A histidine on a loop of the target, flanked by a leucine and a proline, sits where a strand and a helix of the binder meet the same stretch of surface. The target is a MAE-28990/MAE-18760-like HEPN domain-containing protein from Betaproteobacteria, and the binder is a 69-residue minibinder. All structures and binding outcomes here are computed, and none comes from an experiment.

Target sequence: MEELKPFDELLQPDERWQHFVFQNSSTGNIEQSSLRARYDVIASIELHSLVPEDIQSEYVTAKMLCVYAWLYYPFHQSAEQKAFSTLEMALAQKYPAAKKDGLKKLLIRAISQGVISDQGFSHIQLNTDDPMKYTRMLPEIIPSLRNAIAHGEPILHPNSVFTVRNCAEIINQLYAQST

Starting binder: MKNYLVYIDDKQIFPVSLPEFPNKKQLKNLVFSLGIDKDISVKEVEKLKKGEEIKLSENVTLKLEEIKQ

Computed backbone of the complex, before any changes:
Amino acid sequence: MEELKPFDELLQPDERWQHFVFQNSSTGNIEQSSLRARYDVIASIELHSLVPEDIQSEYVTAKMLCVYAWLYYPFHQSAEQKAFSTLEMALAQKYPAAKKDGLKKLLIRAISQGVISDQGFSHIQLNTDDPMKYTRMLPEIIPSLRNAIAHGEPILHPNSVFTVRNCAEIINQLYAQST
Amino acid sequence: MKNYLVYIDDKQIFPVSLPEFPNKKQLKNLVFSLGIDKDISVKEVEKLKKGEEIKLSENVTLKLEEIKQ
């Protein structure tokens, strides 16, 4: 059970971060994750300048929750929830006639119009024979993840930066051709 | 709440917290959060429960280990 942190511990890293390690490829040594390295990754994620200010503000909150998950592990899930809400807001603004459609249908609409493709995702190695392989999965996976969180998914994991980046890259593709 | 160490290819280790061993859907979502698209079979979940590795791709493995405190 997650509890309110004691006041004297508010600024201490969540204890689970002591178990987050990776092997340094240069030295072979096991190294721990750091707040600075985590912050640098999150800070590098930017929304396109044409994205409206209200969406920008919502996204900054998702990034801040992702950073502060350093102090309180449940903020990983909060960051993901906020990132998904920001994505929904962006899709609804882009498709105002269909704004009552759910997240899945709005994603399908964006994909069918060629707005979103694998080229827009930084972690995807583009396959010119199938440039939609990753993108085609998103209408199924993203709503499933958002719904799990909305229904009280009990798993706490530290990979919120992936969701925060993935949502930003979708939003950026939505606004890359904005007028 | 239980804590598990997730091992990716013996190069990355991170903890997850949940009340019981993750089910098939939770594992799929967790693996997706690492950028890996993989459906996890019931047989693979049973291997993971035993502390055994499974393959996520040709050169990437997954293992979970409960943290005892």

That histidine is the target's His157. The binder's second strand runs past it, making backbone hydrogen bonds to target Val21, Gln23 and Leu156, while its first helix reaches across to target Ile141, Leu145 and Phe162. Mutations are always in the binder. Each mutant is built on the working design, the best predicted binder up to that point, and compared with it.

## Mutant 1: L18F

L18F is predicted to impair binding severely. Leu18, on the binder's second strand, rests against target Ile155. With phenylalanine there, the complex cannot be modelled reliably, so no new contacts can be read. The rigid ring may be too bulky for the space beside this loop.

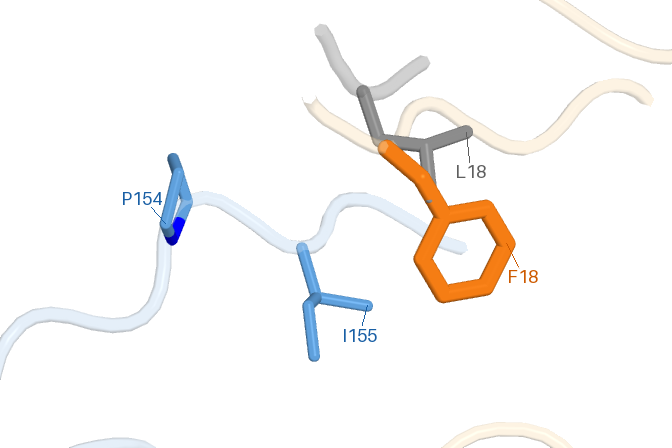
L18F beside target Pro154 and Ile155, with the old side chain gray, the new one orange and target residues blue. Here and below, any dashes link polar atoms that lie close in one sampled model; the text follows the consensus of the predictions, so the two can differ.

## Mutant 2: F14V, V16F, G35H

F14V, V16F and G35H together are predicted to impair binding. On the strand, Val14 keeps target Phe20 and Pro158 but no longer reaches Asn159, and Phe16 adds Pro158 to its contacts with Ile155 and His157. In a loop, binder His35 gains a hydrogen bond to target His123, while binder Leu30 loses target His157. The new contacts do not make up for the losses, though no single mutation can be blamed.

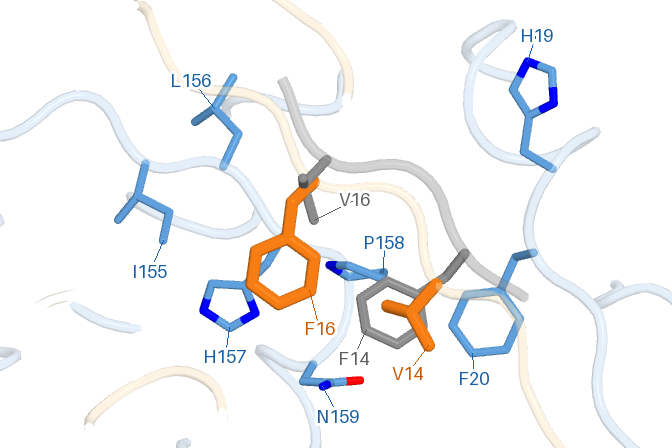
V16F and F14V near target Phe20, Ile155, His157 and Pro158.

## Mutant 3: L5Y, L30N, I67N

Combining L5Y, L30N and I67N is predicted to impair binding greatly. Binder Leu5 and Ile67 originally touch target His19, and Leu30 touches target His157. The mutant has no dependable bound structure. Replacing three aliphatic side chains with more polar ones could disturb either the interface or the binder's own fold.

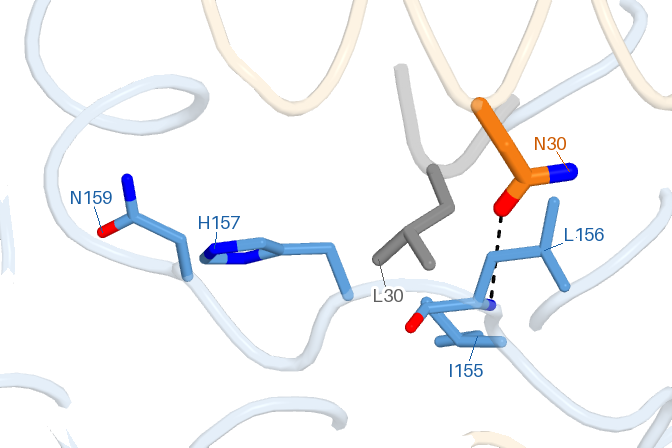
L30N with target Ile155, Leu156, His157 and Asn159.

## Mutant 4: P15T

P15T is predicted to improve binding, and this mutant becomes the working design. Binder Pro15 lies against target Arg16, His19 and Phe20, with its backbone hydrogen-bonded to Tyr73. Threonine keeps the Arg16 contact and the Tyr73 bond, and adds a hydrogen bond to the backbone of Arg16. A few other contacts fade, including that of binder Ile67 with target His19. Threonine suits a strand and offers hydrogen-bond donors that proline lacks, which may explain the gain.

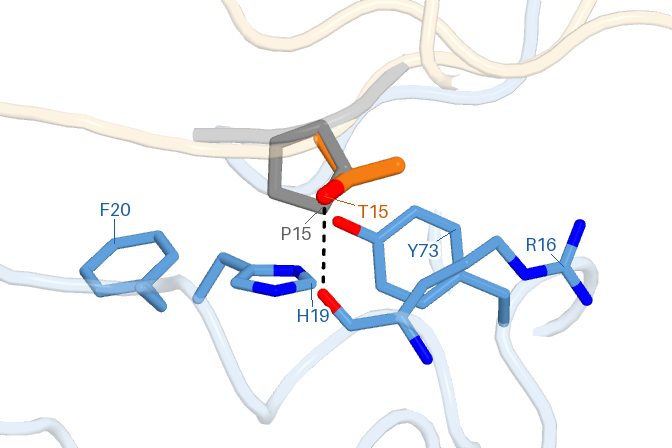
P15T among target Arg16, His19, Phe20 and Tyr73.

## Mutant 5: K11R, T15I, L30F

With K11R, T15I and L30F, the prediction is for sharply impaired binding. Binder Arg11 keeps the backbone pairing with target Gln23 but loses the lysine's other contacts. Ile15 touches target Arg16 and His19 but has no hydroxyl, and the bond to the Arg16 backbone disappears. Phe30 still meets target His157. The lost bond may matter, but this mutant cannot separate the three effects.

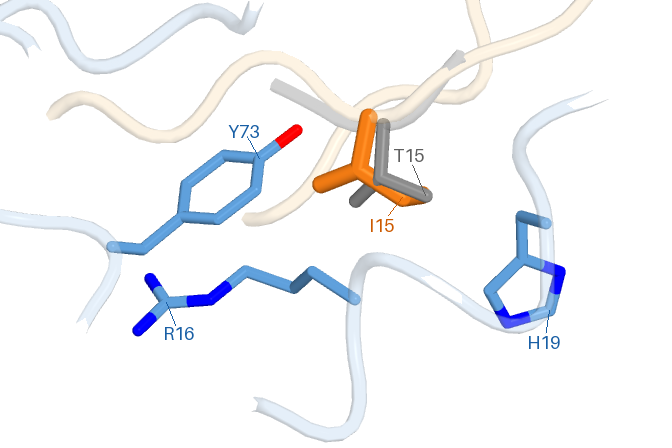
T15I next to target Arg16, His19 and Tyr73.

## Mutant 6: S17P

S17P is predicted to impair binding drastically. Binder Ser17 hydrogen-bonds to target Arg16 and pairs, backbone to backbone, with Leu156. No trustworthy complex emerges for the mutant. Proline has neither a hydroxyl nor a backbone NH, and it restricts the chain's shape, so it probably disrupts this pairing.

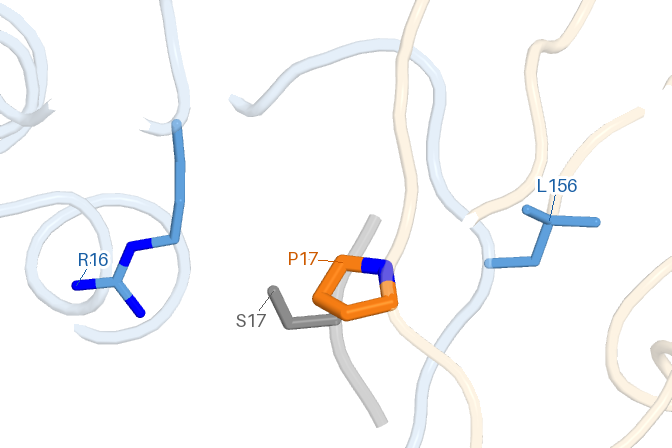
S17P with target Arg16 and Leu156.

## Mutant 7: S33D

A large impairment of binding is predicted for S33D. Ser33, on the binder's helix, hydrogen-bonds to target Asn159. Aspartate bonds to His157 instead and touches Phe162, while binder Phe32 loses its own contact with Phe162. A negative charge may be poorly accommodated beside that ring, with the target's acidic Glu80 also in the vicinity.

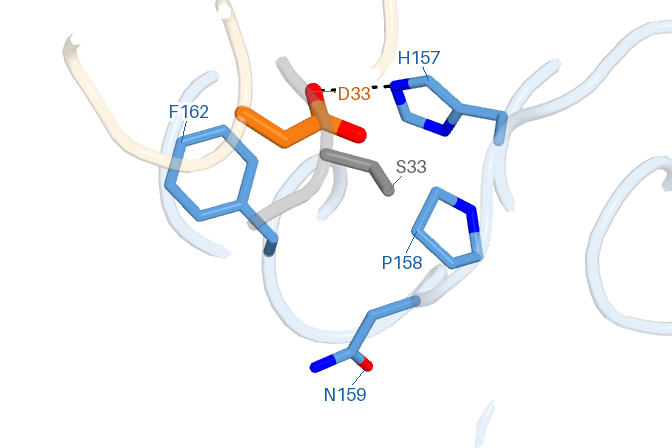
S33D near target His157, Asn159 and Phe162.

## Mutant 8: S17M, P19W, I67S

The set S17M, P19W and I67S is predicted to impair binding heavily. Before mutation, binder Ser17 bonds to target Arg16 and Leu156, Pro19 leans on target Pro154, and Ile67 only grazes target His19. Afterwards, the binder's placement is too uncertain to interpret. Losing the serine hydroxyl or crowding the loop with two larger side chains could be responsible.

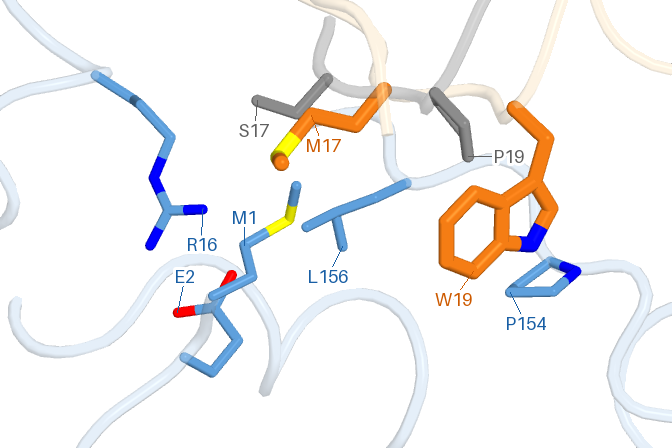
S17M and P19W near target Arg16, Pro154 and Leu156.

## Mutant 9: L30F

L30F alone is predicted to impair binding by a wide margin. Leucine at this helix position touches target His157, whereas phenylalanine holds no consistent contact with the target here. Binder Ser33 also trades its side-chain bond to target Asn159 for a backbone one, suggesting that the ring shifts the helix. This mutation could account for much of the loss in mutant 5.

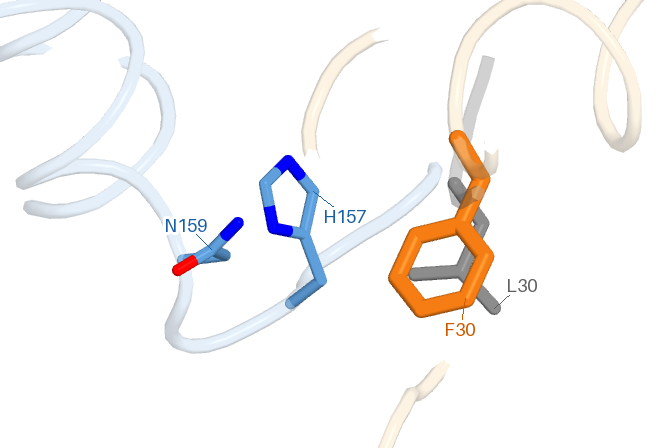
L30F beside target His157 and Asn159.

## Mutant 10: S33R

For S33R, the prediction is improved binding, so it joins Thr15 in the working design. Arginine gives up the serine's bond to target Asn159, but forms a salt bridge with Glu80 and both touches and hydrogen-bonds to His157. Aspartate also bonded to His157, so the likelier source of the gain is a long, positive side chain that reaches Glu80.

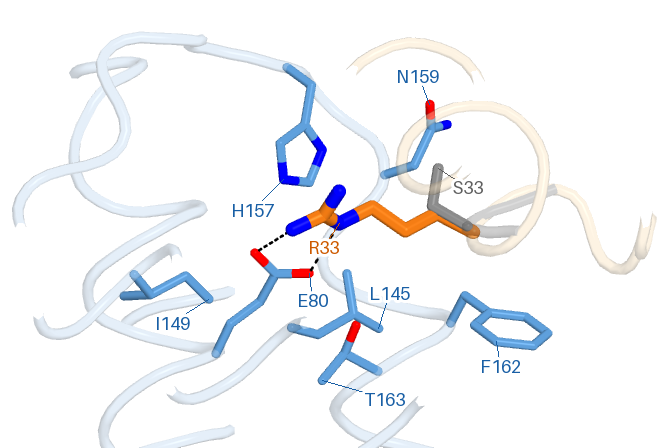
S33R with target Glu80, Leu145, His157 and Asn159.

## Mutant 11: K25E, F32Y, D37E

K25E, F32Y and D37E are predicted to leave binding essentially unchanged, and are not kept. Binder Tyr32 retains the phenylalanine's contacts with target Tyr134, Ile141, Leu145 and Phe162, adding hydrogen bonds to Tyr134 and Asn166. Glu37 touches target Tyr134 as well as Met137. Glu25, however, loses the lysine's bond to target Ser144. These effects may cancel, or each may be small.

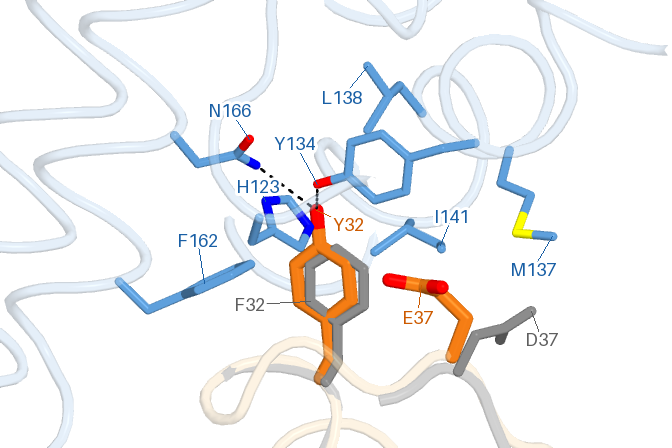
F32Y and D37E near target Tyr134, Met137, Phe162 and Asn166.

## Mutant 12: N3Q

N3Q makes no appreciable difference to predicted binding and is set aside. On the binder's first strand, the longer glutamine settles against target Arg16, which asparagine only brushes, while binder Met1 loses target Leu156. An extra contact at the rim seems to be worth little.

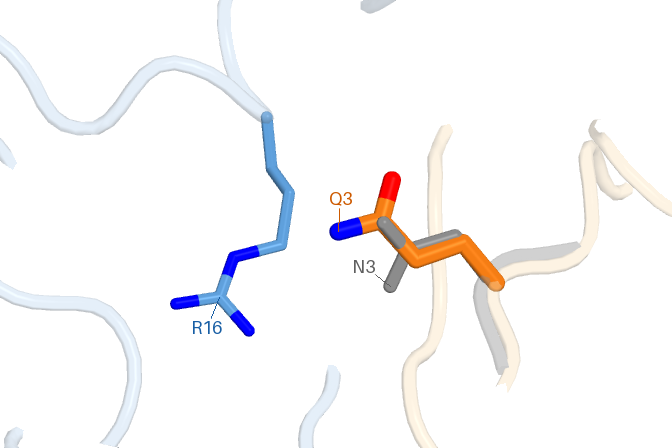
N3Q beside target Arg16.

## Mutant 13: T15N, Q26S, R33F

Together, T15N, Q26S and R33F are predicted to impair binding profoundly. They replace the binder residues that bond to the backbone of target Arg16, to Glu153, and to Glu80 and His157, respectively. No credible bound arrangement is found. Phenylalanine cannot form the salt bridge and serine may be too short to reach Glu153, but the share of each mutation is unknown.

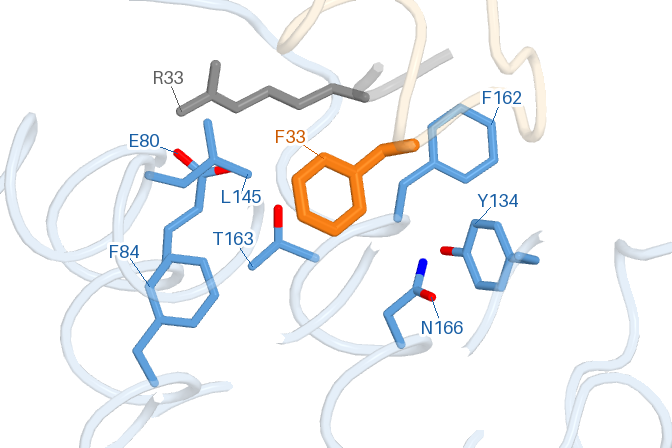
R33F near target Glu80, Leu145 and Phe162.

## Mutant 14: I13M, N29Y, D37I

I13M, N29Y and D37I are predicted to improve binding, and all three enter the working design. Binder Met13 keeps the backbone pairing with target Val21 and now lies against His19. Where Asn29 touched just target Leu145, Tyr29 spans Ser144, Leu145 and Ala148 and hydrogen-bonds to Ser144. Ile37 extends the aspartate's contact with target Met137 to Tyr134 and Ile141.

Fuller coverage of this largely nonpolar surface plausibly drives the gain, though the credit belongs to the set. Meanwhile, binder Lys11 loses its pairing with target Gln23, and Thr15 now bonds to target His19 rather than the Arg16 backbone.

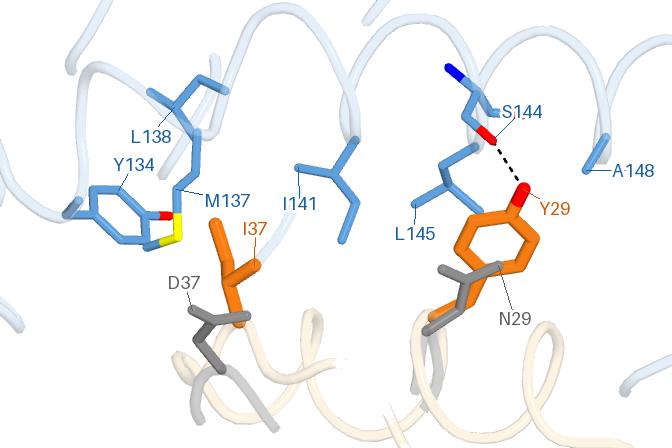
N29Y and D37I against target Tyr134, Met137, Ile141, Ser144, Leu145 and Ala148.

## Mutant 15: T15S, F32K, I37H

The combination of T15S, F32K and I37H is predicted to impair binding strongly. Binder Ser15 restores the bond to the backbone of target Arg16. Lys32 bonds to target Ser144 but gives up Ile141 and Phe162, and His37 loses target Tyr134 and Met137, scarcely reaching Ile141. The new hydrogen bonds appear to be poor compensation for uncovering the hydrophobic patch.

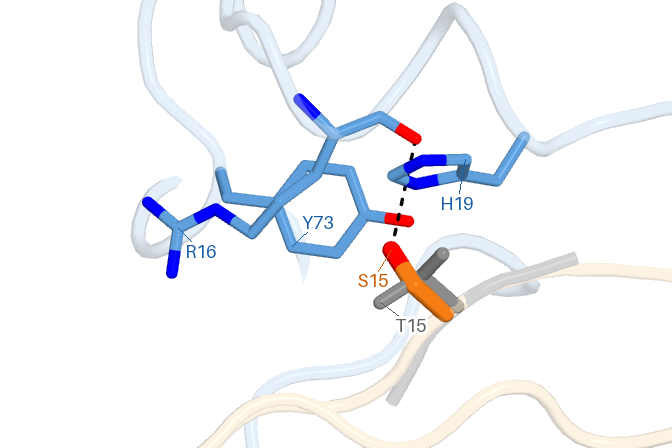
T15S with target Arg16, His19 and Tyr73.

## Mutant 16: I37L

With I37L, predicted binding holds level, and the working design keeps isoleucine. Leucine covers the same target residues, Tyr134, Met137 and Ile141, and binder Phe32 regains Tyr134. This loop position seems indifferent to how the hydrophobic side chain branches.

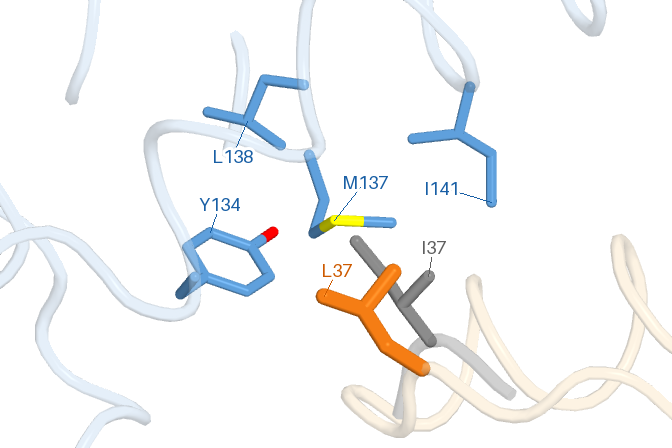
I37L against target Tyr134, Met137 and Ile141.

## Mutant 17: F14L, P19L, L30I

F14L, P19L and L30I are predicted to impair binding. Binder Leu14 keeps target Phe20 and Pro158, adding His157 and a backbone bond to His19. Leu19 still touches target Pro154, and Ile30 engages His157 more closely than leucine did. Elsewhere, binder Val16, Leu18 and Gln26 lose contact with target Ile155, Pro154 and Glu153, respectively. A looser fit along that loop may outweigh the local gains.

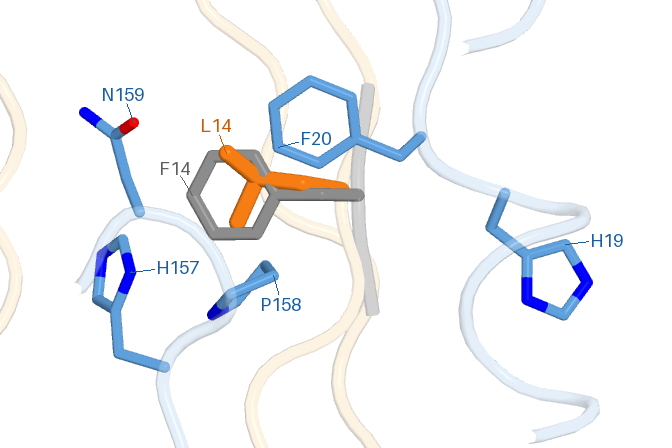
F14L near target His19, Phe20, His157 and Pro158.

## The design and its target

The best design overall is mutant 14, which carries I13M, P15T, N29Y, S33R and D37I. It is predicted to bind far better than the starting design, and its interface is modelled with confidence.

Final binder: MKNYLVYIDDKQMFTVSLPEFPNKKQLKYLVFRLGIIKDISVKEVEKLKKGEEIKLSENVTLKLEEIKQ

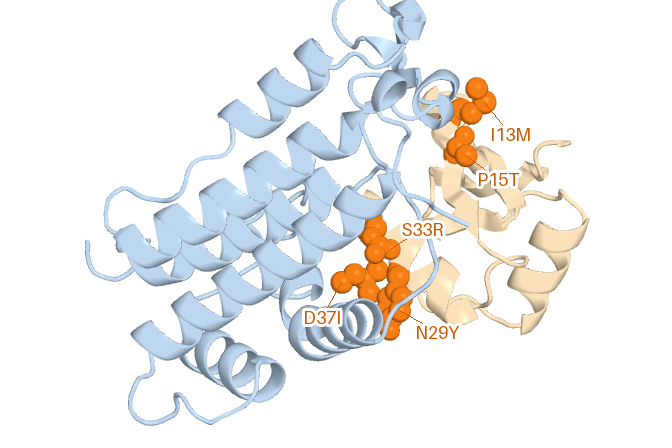
The final complex, with the target pale blue, the binder pale orange and side chains that differ from the start as orange spheres.

Along the binder's strand, the predictions favor intact backbone pairing from Met13 and Ser17 to target Val21 and Leu156. They prefer threonine to proline at position 15, where it can hydrogen-bond near target Arg16 and His19. Phe14, Val16 and Leu18 supply the nonpolar fit against target Phe20 and the loop from Pro154 to Pro158.

On the binder's helix and the loop after it, they favor arginine at 33 to reach target Glu80 and His157, an aromatic ring at 32 against Ile141, Leu145 and Phe162, and isoleucine or leucine at 37 over Tyr134 and Met137. Tyrosine at 29, beside target Ser144, is supported as part of a set.

The clearest things to avoid are proline at binder position 17, phenylalanine at 18 or 30, and aspartate at 33. Lysine at 32 and histidine at 37 are also suspect, though seen only in combination. Above all, the predictions favor keeping the target's hydrophobic patch covered and placing a positive charge within reach of its Glu80.